# Fitting a nanobody to the loops of a NIPSNAP family protein

The surface this nanobody covers is mostly loops, with a few strand residues alongside, and it offers both acidic side chains and exposed backbone. It belongs to our target, a NIPSNAP family protein from Microbacteriaceae. All structures and outcomes here are model predictions, untested in the lab.

Target sequence, possibly a single domain: MITIHLRYQIDPEQLDTFTEYGRRWIRLVNRLGGDHHGYFLPAEGDNDEAFALFSFPSLAAYEQYRRAAETDQECIDAYELVRGTGCIVRFERRFQTPLFGDAAVMGEPA

Starting nanobody: QVQLQESGGGLVQSGGSLRLSCAASRNDVKFYYMGWYRQAPGNQRELVASILLDGSTYYVDSVKGRFTISRDIAENTVYLQMNSLNPEDTAVYYCKGKEALPRGVRSYWGKGTQVTVSS

Here is the predicted structure of the unmutated complex.
Amino acid sequence: MITIHLRYQIDPEQLDTFTEYGRRWIRLVNRLGGDHHGYFLPAEGDNDEAFALFSFPSLAAYEQYRRAAETDQECIDAYELVRGTGCIVRFERRFQTPLFGDAAVMGEPA
Amino acid sequence: QVQLQESGGGLVQSGGSLRLSCAASRNDVKFYYMGWYRQAPGNQRELVASILLDGSTYYVDSVKGRFTISRDIAENTVYLQMNSLNPEDTAVYYCKGKEALPRGVRSYWGKGTQVTVSS
Repeated sequence: MITIHLRYQIDPEQLDTFTEYGRRWIRLVNRLGGDHHGYFLPAEGDNDEAFALFSFPSLAAYEQYRRAAETDQECIDAYELVRGTGCIVRFERRFQTPLFGDAAVMGEPA
Repeated sequence: QVQLQESGGGLVQSGGSLRLSCAASRNDVKFYYMGWYRQAPGNQRELVASILLDGSTYYVDSVKGRFTISRDIAENTVYLQMNSLNPEDTAVYYCKGKEALPRGVRSYWGKGTQVTVSS
């Protein structure tokens, strides 16, 4: 299992466009074999920072997804939503092994 | 402190061409985004075309195939080649540059240049 962590700097004036970009990619990653954990948009503090997290079973599966996305029309349309607009100022991509939580830890009564 | 100055506007007959230029007064502010906007009387300012450092571009549908945006990154200058002009292209054209800060984005506007297309 590999988790891809995207950190974005975005143009705050184009948050609506970025939100639609994220909404599309949640569905597209899931359709193309991933498990998307969500986009995390600016709320309080910095108004230009966003994150996205999604997972694939392996790096090989991730590479297959990237190759498929190059010719998938919905993926192309999603990229064209932000192409040339400056909506995404820059981004960083990291590949990490996830450590998800176990079943809920029961609280201890006082 | 950095200022944007447009040039190349003027009067042209329908079907004609103009080339707009916009230069920054300094090269020490790097724009990750430069764009051209226009405003006709009674209308809101609208994006016409934009270009990023990686050369990717955007055009509004009404100018696709007729207008070409380009830039000289070293000279901090952006251009708009406008071909097949029609009277609906008449507007004041504004240059915009955006600087990426460690936190946030800073926008800079030019003063505008008039483009008038006669029938």

Numbering is sequential along each chain, with no antibody scheme. The nanobody's first two binding loops, CDR1 and CDR2, meet the target from Arg83 to Val89. The third, CDR3, reaches target Gln9 to Glu13, plus Asp46 and Asp48. Each mutant changes the nanobody, starting from the best design so far, and is compared with that design.

## 1. S50W and L52M

In CDR2, Ser50 hydrogen-bonds to the backbone of target Gly84, while Leu52 rests against target Gly84 and Gly86. The mutant underperforms badly in silico and is dropped. It has no reliable binding pose, perhaps because tryptophan crowds the loop, though either change could be responsible.

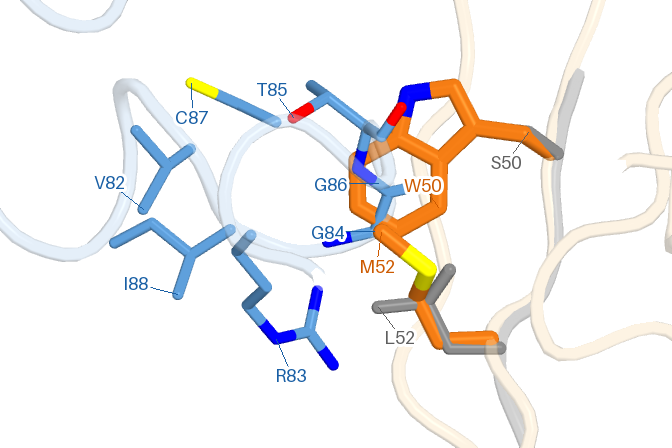
S50W and L52M overlaid on the earlier pose near target Gly84 and Gly86, with old side chains gray, new ones orange and target residues blue. Dashes in these pictures mark polar contacts in a single prediction; only those that persist from model to model count as bonds in the text.

## 2. Y33H

Tyr33 in CDR1 lies against target Thr85. With histidine, predicted affinity is lower, so tyrosine stays. The model cannot place this mutant confidently; a smaller, more polar ring may suit the threonine less well.

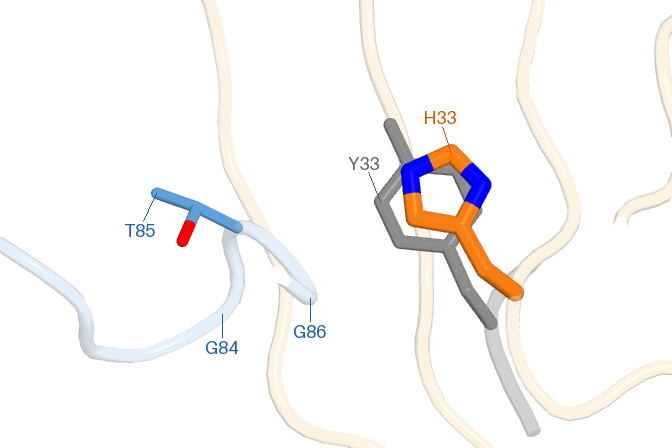
Y33H beside target Gly84, Thr85 and Gly86.

## 3. Y33W

The same tyrosine on target Thr85 now becomes tryptophan. This is predicted to be harmful and is discarded. The pose is uncertain, but the double ring may be too bulky here.

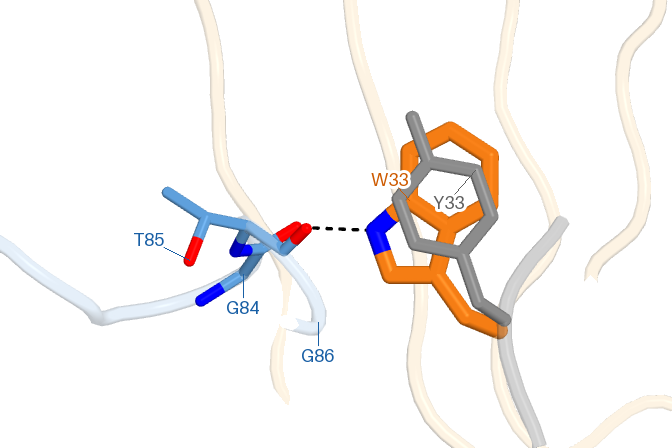
Y33W beside target Gly84, Thr85 and Gly86.

## 4. Y32L and Y58F

CDR1's Tyr32 touches target Gly86 and Val89 and hydrogen-bonds to that glycine's backbone. CDR2's Tyr58 covers target Gly84 and Thr85. Predicted affinity is much lower, and both tyrosines stay. Without a dependable pose, the contacts cannot say which loss matters.

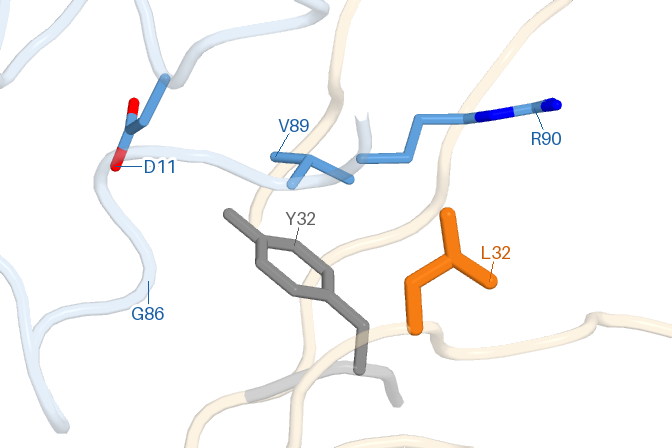
Y32L near target Gly86 and Val89.

## 5. K96N and V105K

In CDR3, Lys96 forms a salt bridge with target Glu13, and Val105 grazes target Ile10, Asp11, Pro12 and Val89. The pair underperforms in silico and is set aside. No clear pose emerges. Asparagine cannot keep the charge pairing, and a lysine elsewhere may not compensate.

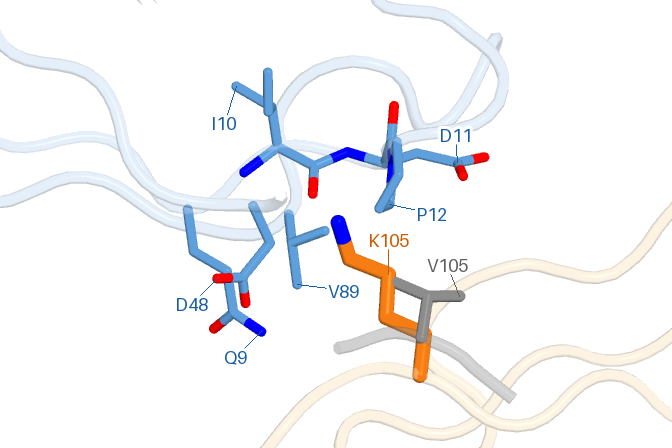
V105K overlaid on the earlier pose near target Asp11, Pro12 and Val89.

## 6. T57I

Thr57 in CDR2 hydrogen-bonds through its backbone to target Arg83. Isoleucine is predicted to be harmful, so threonine remains. The new pose is uncertain, and the old contact does not explain the result, since isoleucine has the same backbone.

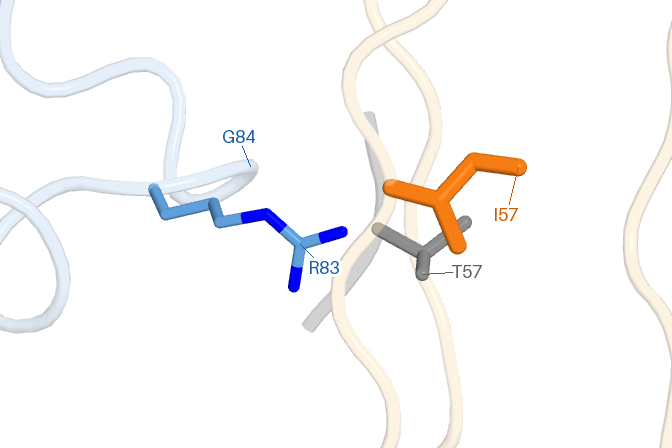
T57I near target Arg83 and Gly84.

## 7. Y33F and L52A

Binder Tyr33 and Leu52 together cover target Gly84 through Gly86. The mutant has far lower predicted affinity and is dropped. It finds no convincing pose, possibly because alanine is too short to cover the glycines.

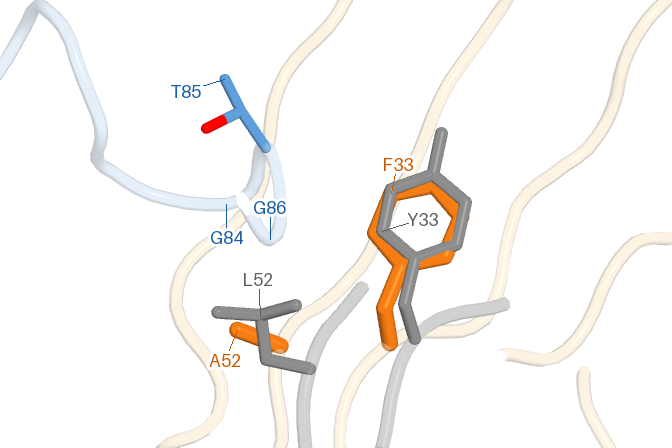
Y33F and L52A along target Gly84, Thr85 and Gly86.

## 8. P102R and V105I

In CDR3, Pro102 brushes target Gln9, and Val105 only skims target Ile10 to Pro12 and Val89. This mutant outperforms the starting design in silico, and both changes carry forward.

Arg102 still hardly reaches target Gln9, whereas Ile105 settles against target Asp11 and Val89. Isoleucine's extra carbon plausibly fills a gap, although neither change is tested alone.

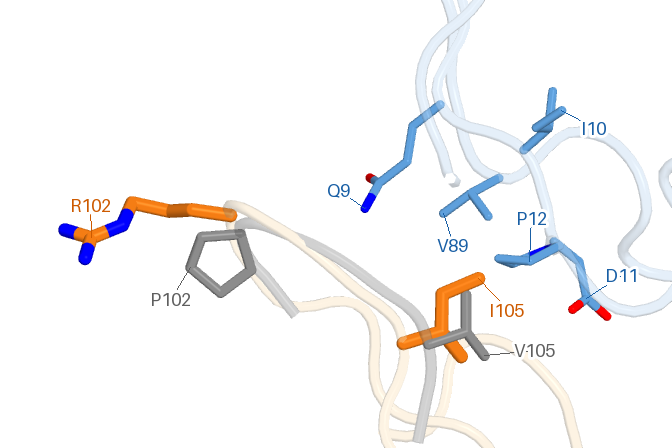
V105I and P102R near target Gln9, Asp11 and Val89.

## 9. S50N and Y58V

Binder Ser50 bonds to the backbone of target Gly84, and binder Tyr58 lies over that glycine and the following Thr85. Predicted affinity is higher, making this the best design so far.

Asn50 and Val58 preserve those contacts. Elsewhere, binder Ile105 gains contact with target Gln9, while binder Tyr32 loses its hydrogen bond to target Gly86 and binder Arg103 loses a salt bridge to target Glu49. The nanobody may sit a little differently, but the contacts do not clearly explain the gain.

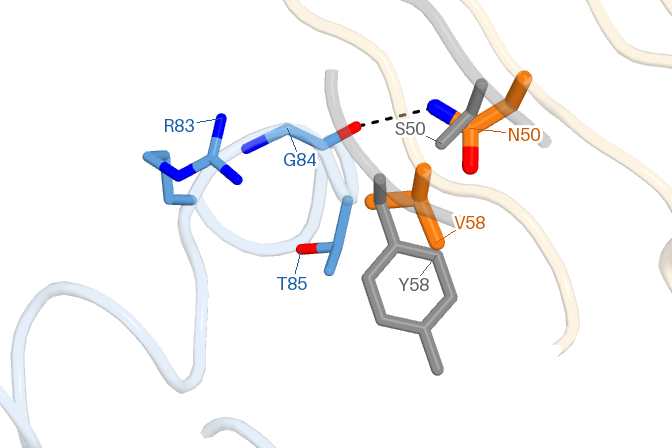
Y58V and S50N beside target Arg83, Gly84 and Thr85.

## 10. S107Y

Ser107 in CDR3 scarcely reaches target Glu13. Tyrosine is predicted to be helpful and is kept. It hydrogen-bonds to target Asp11 and lies against target Glu13. Reach is the likely advantage: the ring provides a broad contact surface and carries a hydroxyl much farther than serine can.

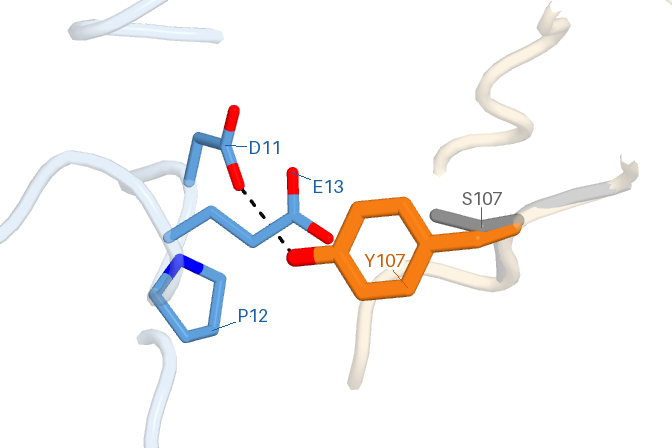
S107Y beside target Asp11, Pro12 and Glu13.

## 11. L101V and Y107G

CDR3's Leu101 makes a backbone hydrogen bond to target Gln9, while Tyr107 engages target Asp11 and Glu13. In silico, the mutant underperforms by a wide margin and is discarded. Val101 retains the backbone bond, but Gly107 makes no lasting contact, so the missing tyrosine is the likelier cause.

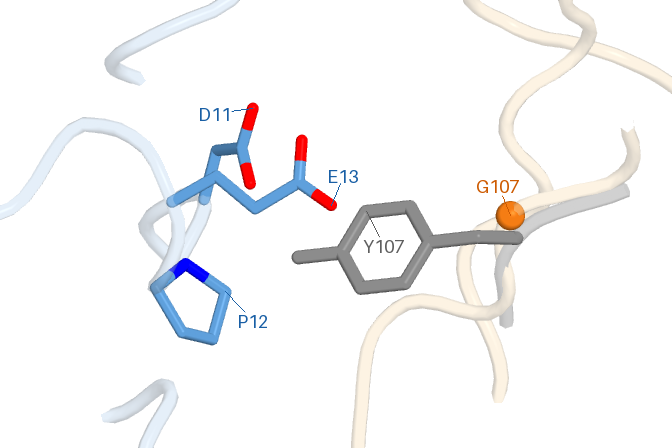
Y107G beside target Asp11, Pro12 and Glu13.

## 12. N50I and A100P

Binder Asn50 bonds to the backbone of target Gly84, and CDR3's Ala100 lightly touches target Gln9 and Val89. Together the changes are predicted to be very harmful, and neither is kept. The pose becomes unreliable. Isoleucine's side chain cannot hydrogen-bond and proline restricts the backbone, so either could be at fault.

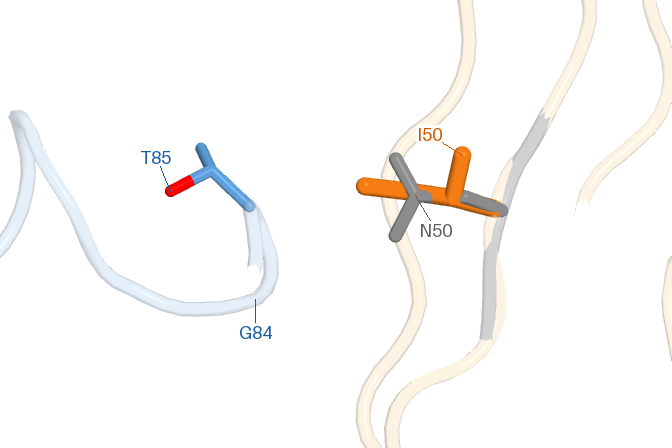
N50I overlaid on the earlier pose near target Gly84 and Thr85.

## 13. I105F and Y107K

Binder Ile105 now sits against target Gln9 and Pro12, with binder Tyr107 on target Asp11 and Glu13. Predicted affinity is far lower, so both residues stay.

Phe105 keeps only the contact with target Pro12. Lys107 forms a salt bridge with target Glu13 but gives up the bond to Asp11. Charge pairing apparently cannot offset what the two changes lose.

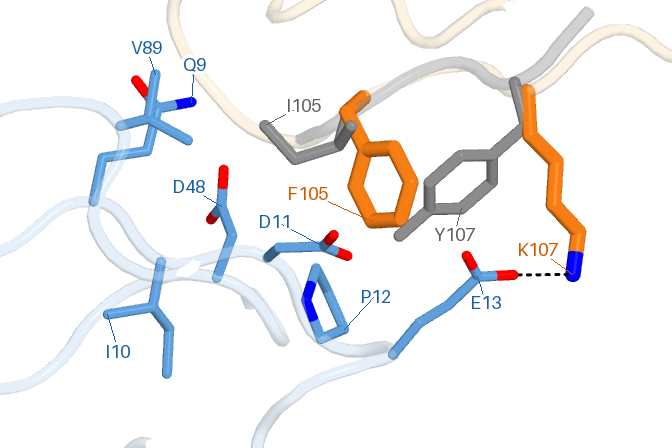
I105F and Y107K along target Gln9 to Glu13.

## 14. N50L

Binder Asn50, the partner of target Gly84, now changes alone. Leucine underperforms severely in silico and is rejected. No trustworthy pose results. Because leucine is similar in size to asparagine, the lost hydrogen bond is the probable reason.

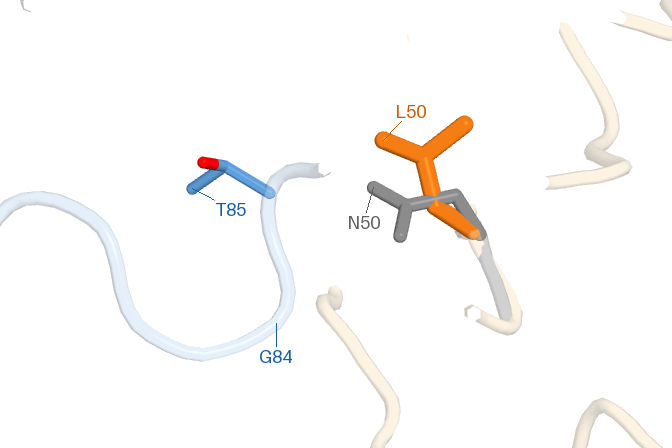
N50L overlaid on the earlier pose near target Gly84 and Thr85.

## 15. Y33F

Binder Tyr33, resting on target Thr85, loses just its hydroxyl. The change is predicted to be harmless but brings no gain, so tyrosine stays.

Phe33 touches the threonine only lightly, suggesting that a six-membered ring is enough. This also points toward L52A as the problem in mutant 7, although the surrounding design differs.

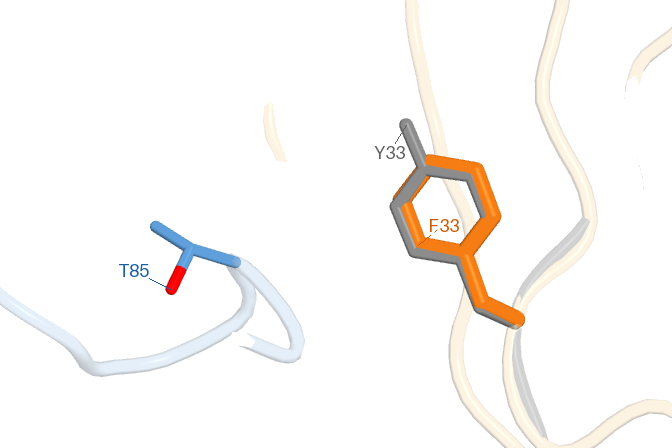
Y33F beside target Thr85.

## 16. L52T and I105W

Binder Leu52 covers target Gly84 and Gly86, and binder Ile105 meets target Gln9 and Pro12. With much lower predicted affinity, this mutant is dropped. Its placement is uncertain; threonine may cover too little, tryptophan may need too much room, or both.

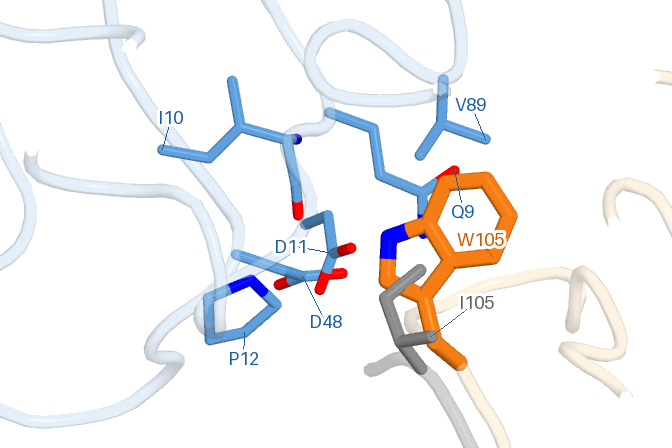
I105W overlaid on the earlier pose near target Gln9, Pro12 and Val89.

## 17. Y32I

Tyr32 in CDR1 leans on target Val89. Isoleucine is predicted to be strongly harmful and is not kept. It still touches that valine, so the contacts leave the loss unexplained, though the flat ring's shape may matter.

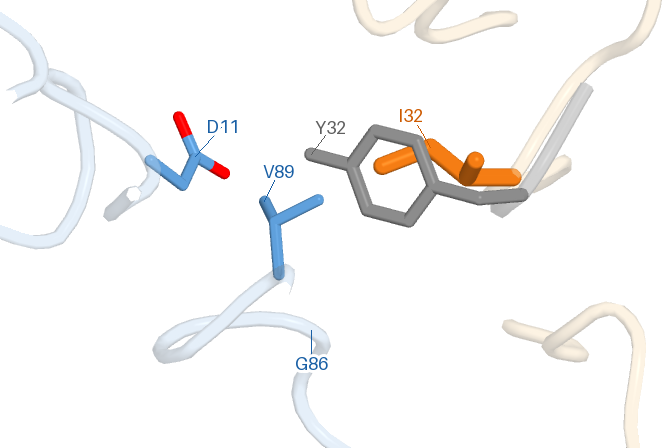
Y32I near target Asp11, Gly86 and Val89.

## The final design

The overall best comes from mutant 10 and carries S50N, Y58V, P102R, V105I and S107Y. It far outperforms the starting nanobody in silico, with a confidently predicted interface.

Final sequence: QVQLQESGGGLVQSGGSLRLSCAASRNDVKFYYMGWYRQAPGNQRELVANILLDGSTVYVDSVKGRFTISRDIAENTVYLQMNSLNPEDTAVYYCKGKEALRRGIRYYWGKGTQVTVSS

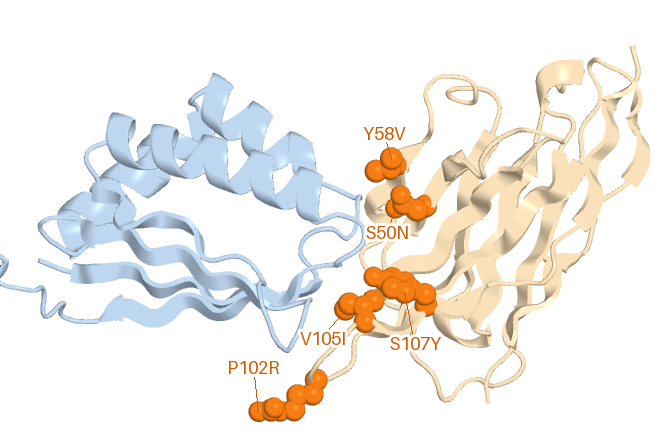
The final complex, with the target pale blue, the binder pale orange and side chains that differ from the start as orange spheres.

## What this target wants

Around target Gly84 to Val89, the predictions favor a compact hydrogen-bonding side chain at binder position 50, tyrosine at 32, and tyrosine or phenylalanine at 33. Binder Leu52 and Val58 supply nonpolar cover for the loop, whose glycines leave the backbone accessible.

Along target Gln9 to Glu13, they favor tyrosine at binder position 107, the only change predicted to help in isolation, and probably a medium, branched side chain at 105. Binder Lys96 and Lys98 pair with the acids of this stretch, and binder Arg103 with target Asp46. The backbones of binder Leu101 and Gly104 bond to target Gln9 and Asp48, respectively.

Single changes argue against leucine at binder position 50, isoleucine at 32 or 57, and histidine or tryptophan at 33. With less certainty, because the changes come in pairs, the predictions also disfavor shrinking Leu52, removing the charge of Lys96, placing large aromatics at 105, or trading Tyr107 for glycine or lysine.